The site on this target, an SRPBCC domain-containing protein from Sporosarcina, mixes aromatic and aliphatic side chains with polar, partly charged loops. A nanobody binding there has to cover the greasy surface without stranding polar groups away from water. All structures and effects below came from computational prediction, and none was confirmed by experiment.

Target: MKTNSKSILIKKDLETVWNAIANDEVFSIWYAPGSKWNIPIFKAGEQATFTLMPSSYNDLKKEESMTMKFTIKEVVQNQKISYYWDSNQILFSIELSSEPDGTRVEFNQEGFAYSLANLNAYLENQELPYS

Starting nanobody: QVQLVESGGGSVQAGGSLRLSCVASGDNFFGYPKGWFRQAPGKEREGVAALHPLLDLEYYADSVKGRFTVSLDNAKNTVYLQMNSLKPEDTALYYCAAGFELFFLKLSPESMKYWGQGTQVTVSA

Computed backbone of the complex, before any changes:
């Protein structure tokens, strides 16, 4: 079951959108600006870490940060990345699919609508709406 | 889609206690931040207490710290607000809320996507 808050249509081809996901520096720009992904190798079994930092969009105190460790489950070029949170095994995924007017980017759950809006703005060379 | 139903409101004398419950149904509720807001007559809706189950964080308004406790029972999809040492100033309509961004979280009405209908708490002097 999906809502519009799980996906966005981006008027770019699959490869262009994929390259903004499969690069941890770019992924960090749009996913939660000010926070950082470290993903040295985009391959199943490899570790990914996400460090959440204080920002105008969360209530972390100035000196707080939280690092979360994930294990990459699957990487399919131009199509899908999935990873699970090591501490609780919750699965996250981002899937791409072609549509007549662009690329549909879909998370497997709600809670990423701001991230998706930022991704679209990044790829359109526009100011990020949630930074 | 998530549906939230509050219960446990009522009237109590100052110094008393109440426990509010909010039962959630619908989509995957597990990972969403969830919390309690209140609105007294003539006032703006304000955040009371919230928790982020994935980040293991809890937030409390200064006016309720030490008196109120928010908690979660995942097996029952229920969030609770234990209210102790109640004061007349705590009189308000209390709302359960959820469904904001996983990593873009503030304890503010603008961050909440799903709302219950509210349960009244009245504290008499």
């Amino acid at each position: 079951m999906k809502t519009n808050s799980k996906s966005i249509l981006i008027k770019k081809d699959l490869e262009t959108v994929w390259n903004a996901i499969a690069n941890d520096e770019v992924f960090s720009i749009w996913y939660a600006p000010g926070s950082k992904w470290n993903i040295p190798i985009f391959k199943a079994g490899e570790q990914a870490t996400f460090t959440l930092m204080p920002s105008s969009y969360n209530d972390l105190k100035k000196e707080e940060s939280m690092t979360m460790k994930f294990t990459i489950k699957e990487v399919v070029q131009n199509q899908k990345i999935s990873y699970y949170w090591d501490s609780n095994q919750i699965l996250f995924s981002i899937e791409l699919s072609s549509e007549p007017d662009g690329t549909r980017v879909e998370f497997n759950q709600e809670g990423f609508a701001y991230s998706l809006a930022n991704l679209n703005a990044y790829l359109e060379n526009q100011e990020l709406p949630y930074s | 889609q998530v549906q939230l139903v509050e219960s446990g409101g009522g009237s109590v004398q100052a110094g008393g206690s109440l426990r509010l419950s909010c039962v959630a149904s619908g989509d995957n509720f597990f990972g969403y931040p969830k919390g309690w807001f209140r609105q007294a007559p003539g006032k703006e809706r304000e955040g009371v207490a919230a928790l982020h189950p994935l980040l293991d964080l809890e937030y409390y308004a200064d006016s309720v710290k030490g008196r109120f406790t928010v908690s979660l029972d995942n097996a029952k999809n229920t969030v609770y607000l234990q209210m102790n040492s109640l004061k007349p100033e705590d009189t308000a309509l209390y709302y359960c809320a959820a469904g904001f961004e996983l990593f873009f979280l503030k304890l503010s009405p603008e961050s909440m996507k799903y709302w219950g209908q509210g349960t009244q708490v009245t504290v008499s002097a």

Residues are numbered sequentially along each chain, not by an antibody scheme. Each mutant was compared with the parent sequence, meaning the best design up to that point.

## Mutant 1

The thing to know about Glu101→Ser is that it greatly weakened the predicted interaction. In CDR3, Glu101 had lain against target Phe112, Ala113 and Tyr114, hydrogen bonding to the backbone of the last two. Serine is probably too short to reach, though the mutant could not be placed reliably.

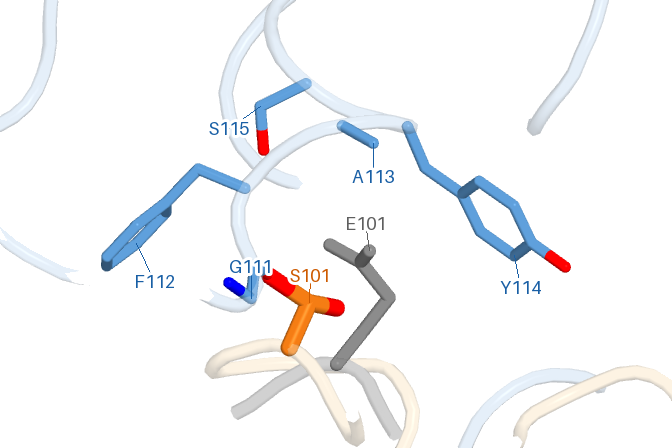
Glu101→Ser near target Phe112, Ala113 and Tyr114, with the old side chain gray, the new one orange and target residues blue. The close-ups each come from a single predicted structure, whose polar contacts are dashed; the discussion ignores those that don't recur across predictions.

## Mutant 2

The expected effect on affinity of Tyr59→Phe with Leu102→Gly was strongly detrimental. Tyr59 in CDR2 had rested on target Asp59, while Leu102 in CDR3 touched target Phe112 and shared a backbone hydrogen bond with Gly111. Glycine removes packing and adds flexibility, but with the pose uncertain, the lost hydroxyl could also have mattered.

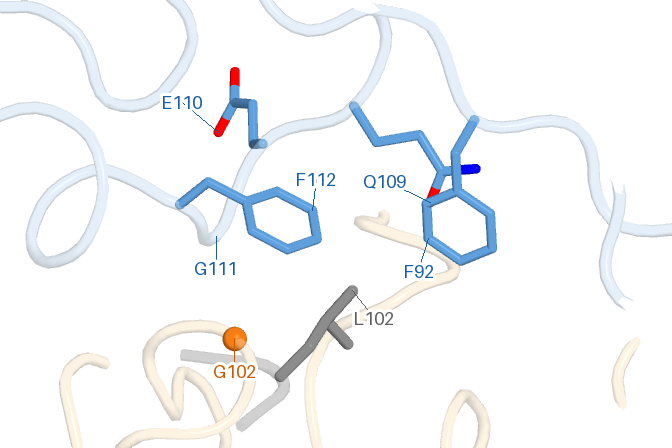
Leu102→Gly beside target Gly111 and Phe112.

## Mutant 3

Relative to the parent sequence, Phe103→Gly made a poorer predicted binder. This CDR3 ring had nestled among target Tyr31, Phe50, Met68 and Phe112. No dependable complex emerged, and glycine presumably left that hydrophobic pocket empty.

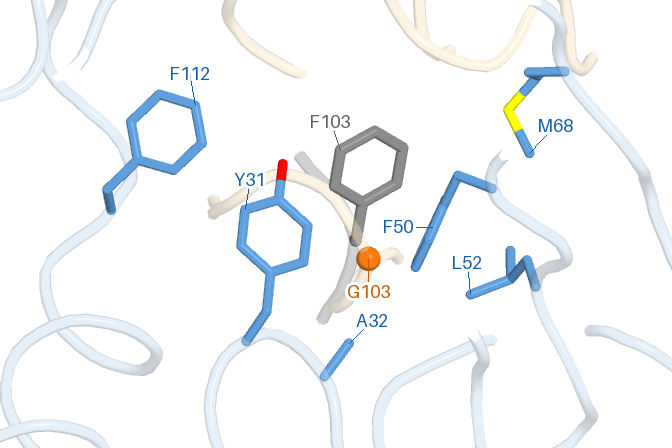
Phe103→Gly among target Tyr31, Phe50, Met68 and Phe112.

## Mutant 4

Phe100→Tyr with Phe103→Met made modelled binding weaker. Phe100, also in CDR3, had only grazed target Gly111. Flexible methionine may be a poor substitute for a flat ring among aromatic neighbours, but the pose was unresolved and the edits were not separated.

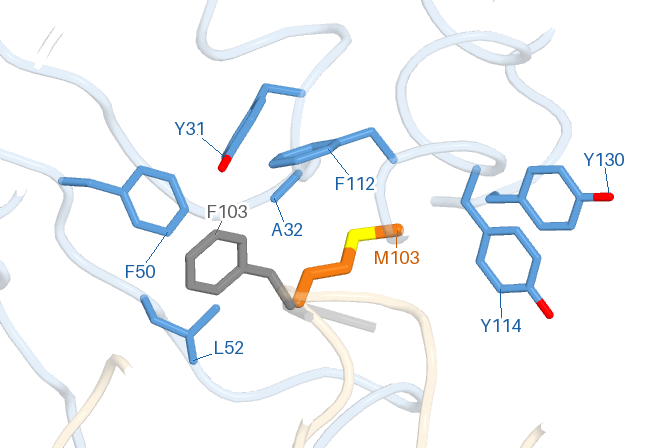
Phe103→Met near target Tyr31, Phe50 and Phe112.

## Mutant 5

Leu55→Ile with Glu110→Trp greatly weakened the predicted interaction, leaving no trustworthy pose. Leu55 in CDR2 had leaned on target Met66 and Met68, and the binder's Glu110 in CDR3 had just brushed target Tyr114. Either isoleucine's branch near the backbone or tryptophan's bulk could have spoiled the fit.

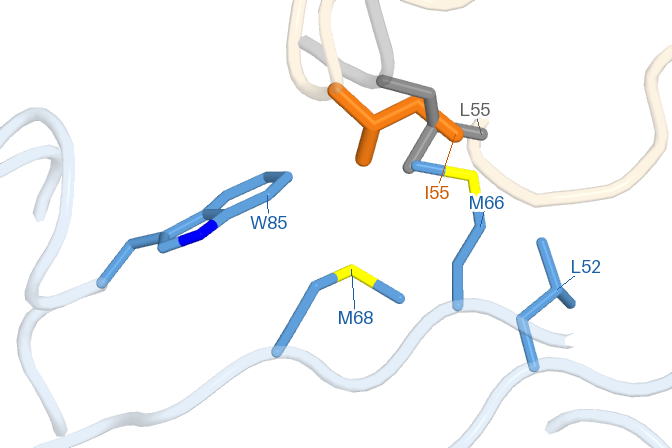
Leu55→Ile beside target Met66, Met68 and Trp85.

## Mutant 6

For Phe30→Glu with Leu55→Thr, the expected effect on affinity was detrimental. Phe30 in CDR1 had covered target Ile90. Both edits put polar groups against nonpolar surface, a plausible cost, though no reliable structure showed it.

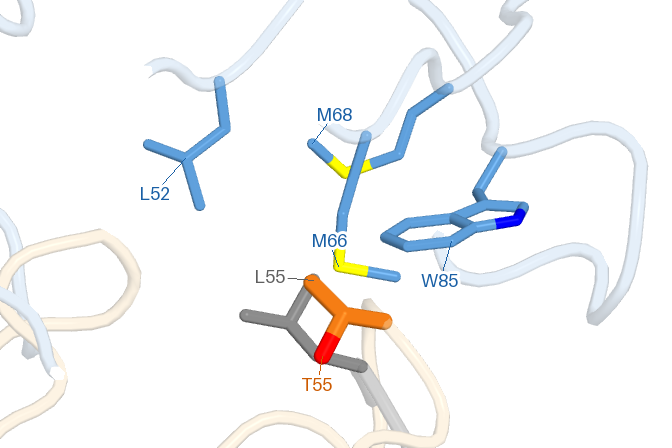
Leu55→Thr beside target Met66 and Met68.

## Mutant 7

Compared with the parent sequence, Tyr32→Phe with Phe103→Tyr gave a poorer predicted binder, with uncertain placement. The first edit removed the CDR1 hydroxyl that had apparently hydrogen bonded to target Glu110. The second brought a hydroxyl into the hydrophobic pocket.

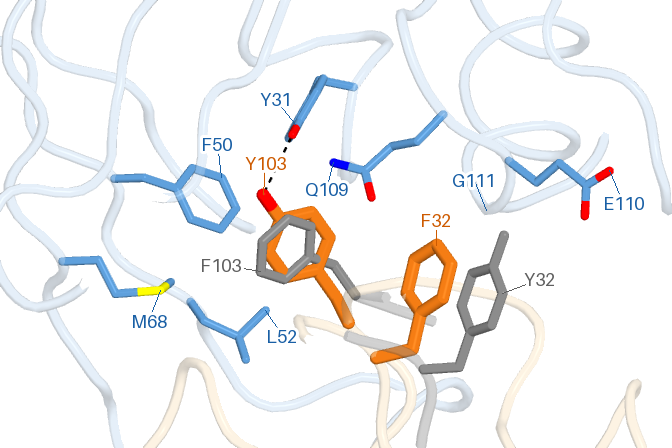
Tyr32→Phe and Phe103→Tyr with target Glu110, Tyr31, Phe50 and Met68.

## Mutant 8

Phe103→Tyr alone made computed binding weaker, so this edit could account for the previous loss. The pose was again unreliable. The pocket may lack either room or a hydrogen-bond partner for the hydroxyl.

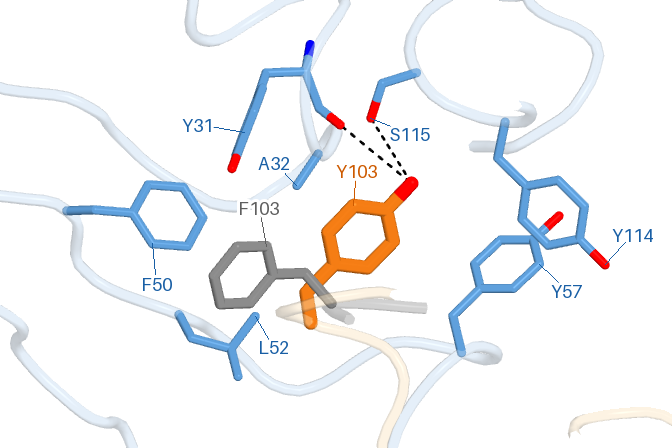
Phe103→Tyr near target Tyr31, Phe50 and Leu52.

## Mutant 9

The thing to know about Phe103→Ile is that it weakened the predicted interaction and yielded no settled complex. Isoleucine is hydrophobic but smaller and branched, suggesting that the target's aromatic pocket also selects for shape.

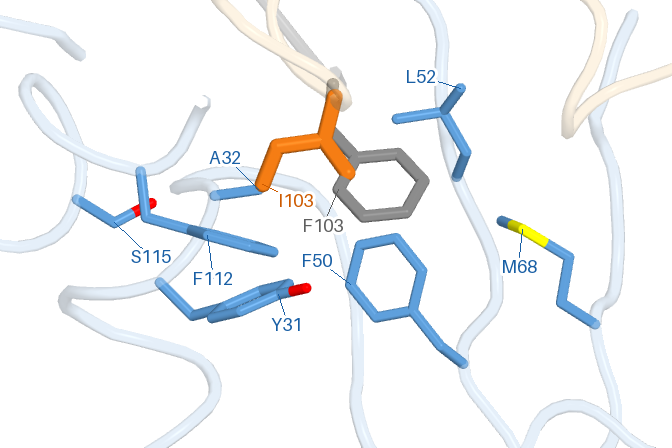
Phe103→Ile among target Tyr31, Phe50, Met68 and Phe112.

## Mutant 10

The modelled effect on affinity of Asp27→Ser with Phe103→Leu was detrimental, and the pose was doubtful. Asp27 in CDR1 had made no steady contact with the target. Losing the ring at 103 was therefore the likelier cause, though leucine was not tested alone.

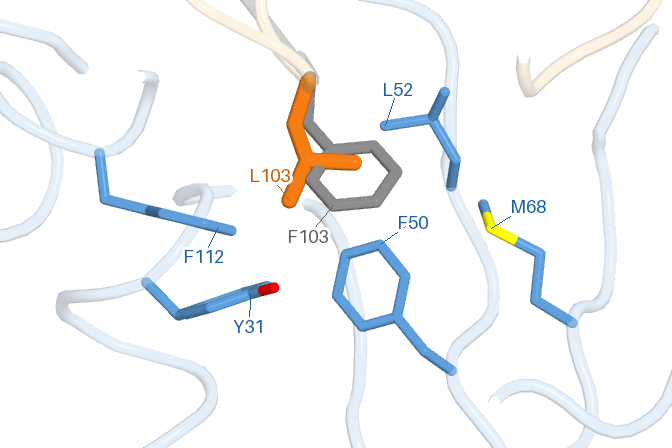
Phe103→Leu among target Tyr31, Phe50, Met68 and Phe112.

## Mutant 11

Relative to the parent sequence, Phe100→Lys with Lys113→Asp made a better predicted binder. Where Phe100 had hardly met the target, Lys100 formed a salt bridge with target Glu110 and a backbone hydrogen bond with Gly111. In CDR3, position 113 traded a hydrogen bond to target Ser5 for a salt bridge with Lys2. Better charge matching probably outweighed the loss of binder Tyr32's hydrogen bond to target Glu110. Both edits were carried forward.

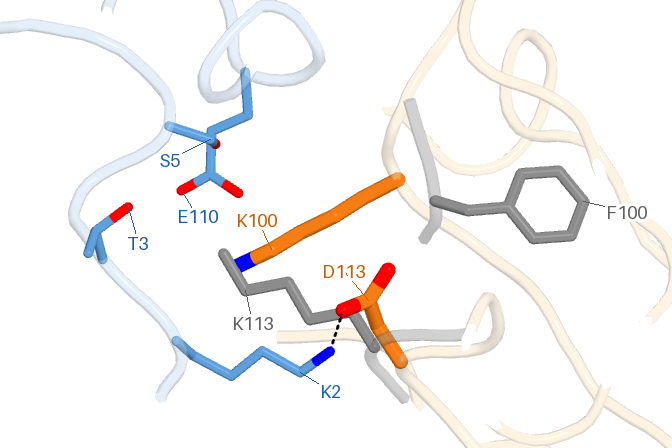
Phe100→Lys and Lys113→Asp with target Glu110, Lys2 and Ser5.

## Mutant 12

Leu55→Gln made predicted binding far weaker, with no credible pose. This edit isolated position 55, and suggested that a polar amide cannot replace leucine against target Met66 and Met68.

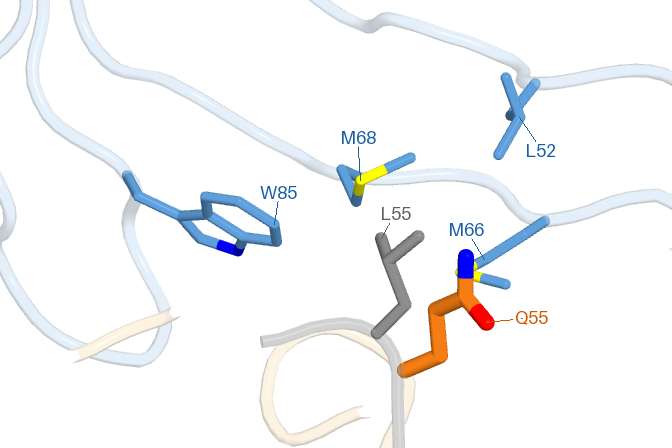
Leu55→Gln beside target Met66, Met68 and Trp85.

## Mutant 13

Leu105→Phe strengthened the modelled interaction. This CDR3 position kept its backbone hydrogen bonds with target Tyr57 and Asp59, and the ring added packing against Leu52 and Asn58. Next door, binder Lys106 gained contact and a salt bridge with target Asp59, so part of the benefit may have been indirect. The edit joined the parent sequence.

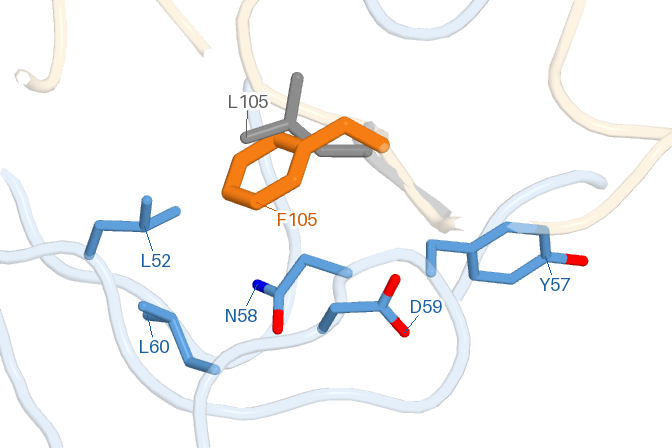
Leu105→Phe near target Leu52, Tyr57, Asn58 and Asp59.

## Mutant 14

For Leu102→Phe, essentially no effect on affinity was expected. The ring kept the contact with target Phe112 and the backbone bond with Gly111, and also reached Gln109. Either hydrophobic side chain seemed to suffice, and leucine stayed.

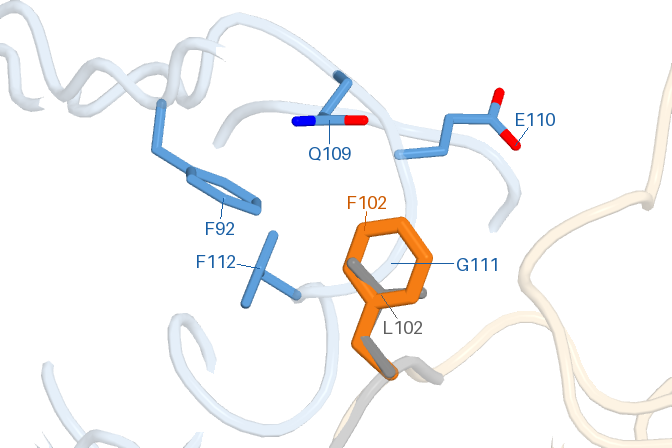
Leu102→Phe beside target Gln109, Gly111 and Phe112.

## Mutant 15

Against the parent sequence, Leu55→Val with Leu102→Gly gave a far poorer predicted binder that could not be positioned with confidence. Valine shortened the side chain facing target Met66 and Met68, and glycine removed the one facing Phe112. Either loss of packing could have been responsible.

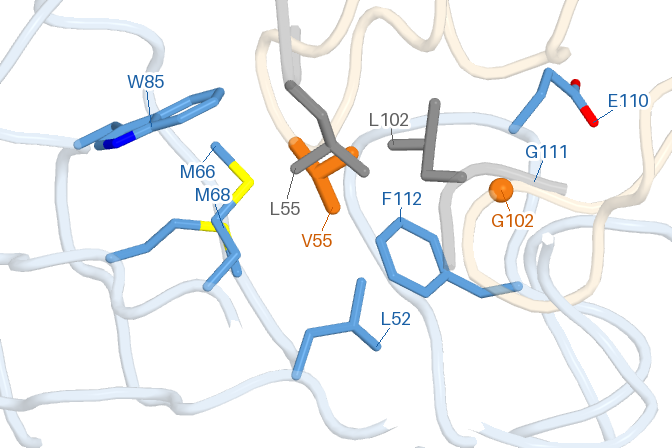
Leu55→Val and Leu102→Gly with target Met66, Met68 and Phe112.

## Mutant 16

Phe105→His with Leu107→Asn left computed binding about the same. His105 kept the backbone bond with target Tyr57 and the contact with Asn58, but lost those with Asp59 and Leu52. Asn107 in CDR3 retained leucine's backbone bond to target Asp59. Binder Lys106 gave up packing against Asp59 and gained a backbone bond with Tyr57. Reliance on main-chain bonds may explain the tolerance here. Neither edit was kept.

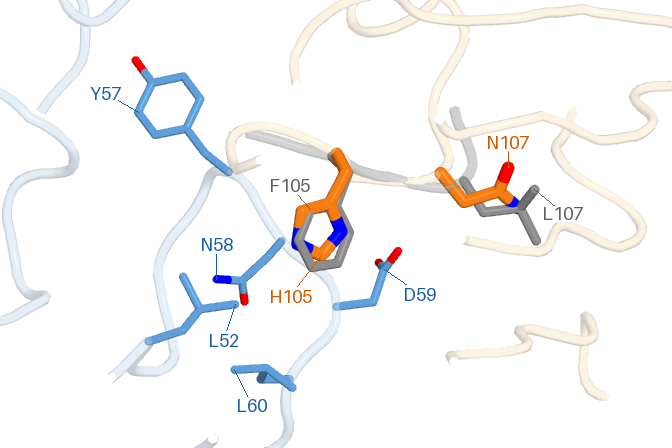
Phe105→His and Leu107→Asn along target Tyr57, Asn58 and Asp59.

## Mutant 17

The thing to know about Phe30→Tyr with Tyr32→Arg is that the pair greatly strengthened the predicted interaction. Tyr30 stayed against target Ile90 and added a backbone hydrogen bond with Gln109. Arg32 formed a salt bridge with target Glu110, which Tyr32 had by then merely rested against. Binder Phe29 gained contact with target Glu110 and Gly111, and binder Leu54 with Ile90.

Meanwhile, Lys100 lost its backbone bond with target Gly111, and Phe105 its packing against Leu52 and Asn58. A closer, charge-matched fit of CDR1 may have more than compensated, although neither edit was tested alone. Both were kept.

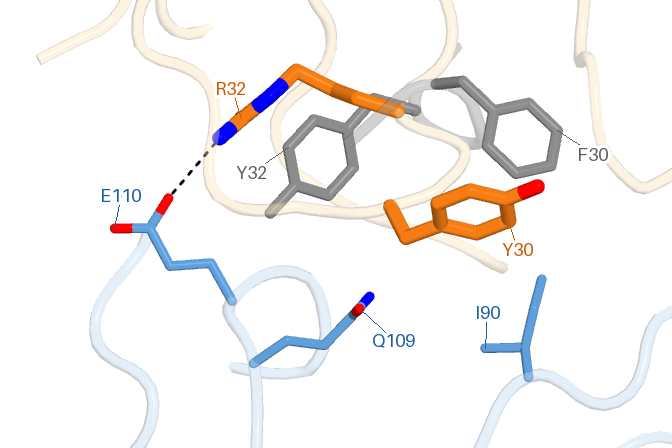
Phe30→Tyr and Tyr32→Arg with target Ile90, Gln109 and Glu110, the old binder laid onto the new pose.

## The overall best design

Mutant 17 was predicted to bind far better than the start, with a confidently modelled interface. It carried Phe30→Tyr, Tyr32→Arg, Phe100→Lys, Leu105→Phe and Lys113→Asp.

Final nanobody: QVQLVESGGGSVQAGGSLRLSCVASGDNFYGRPKGWFRQAPGKEREGVAALHPLLDLEYYADSVKGRFTVSLDNAKNTVYLQMNSLKPEDTALYYCAAGKELFFFKLSPESMDYWGQGTQVTVSA

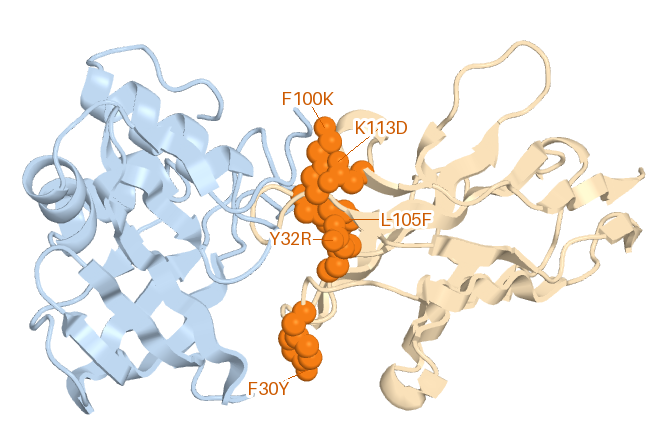
The whole final complex, with the target pale blue, the binder pale orange and side chains that differ from the start as orange spheres.

## What the target wants

The predictions favored a hydrophobic core built on binder Phe103, in the pocket of target Tyr31, Phe50, Met68 and Phe112, and binder Leu55, against target Met66, Met68 and Trp85. Every mutant that changed either fared worse. They also favored Glu101 reaching the backbone of target Ala113 and Tyr114, and leucine or phenylalanine at 102. Binder Phe104, never edited, lay in another aromatic patch including target Tyr57, Tyr114 and Tyr130.

Around that core, the models favored an aromatic residue at binder position 30, positive charge facing target Glu110, and backbone pairing between binder residues 105 to 107 and the target's Ser56 to Asp59 loop. Lys100 and Asp113 helped as a pair, but their salt bridges were not evident in the final model, where Arg32 engaged target Glu110 and Asp113 hydrogen bonded to target Asn4.

The predictions argued against shrinking the ring at 103 or giving it a hydroxyl, shortening Glu101 to serine, and making position 55 polar. Branching near the backbone at 55 and glycine at 102 also looked unfavorable, though both appeared only alongside other edits.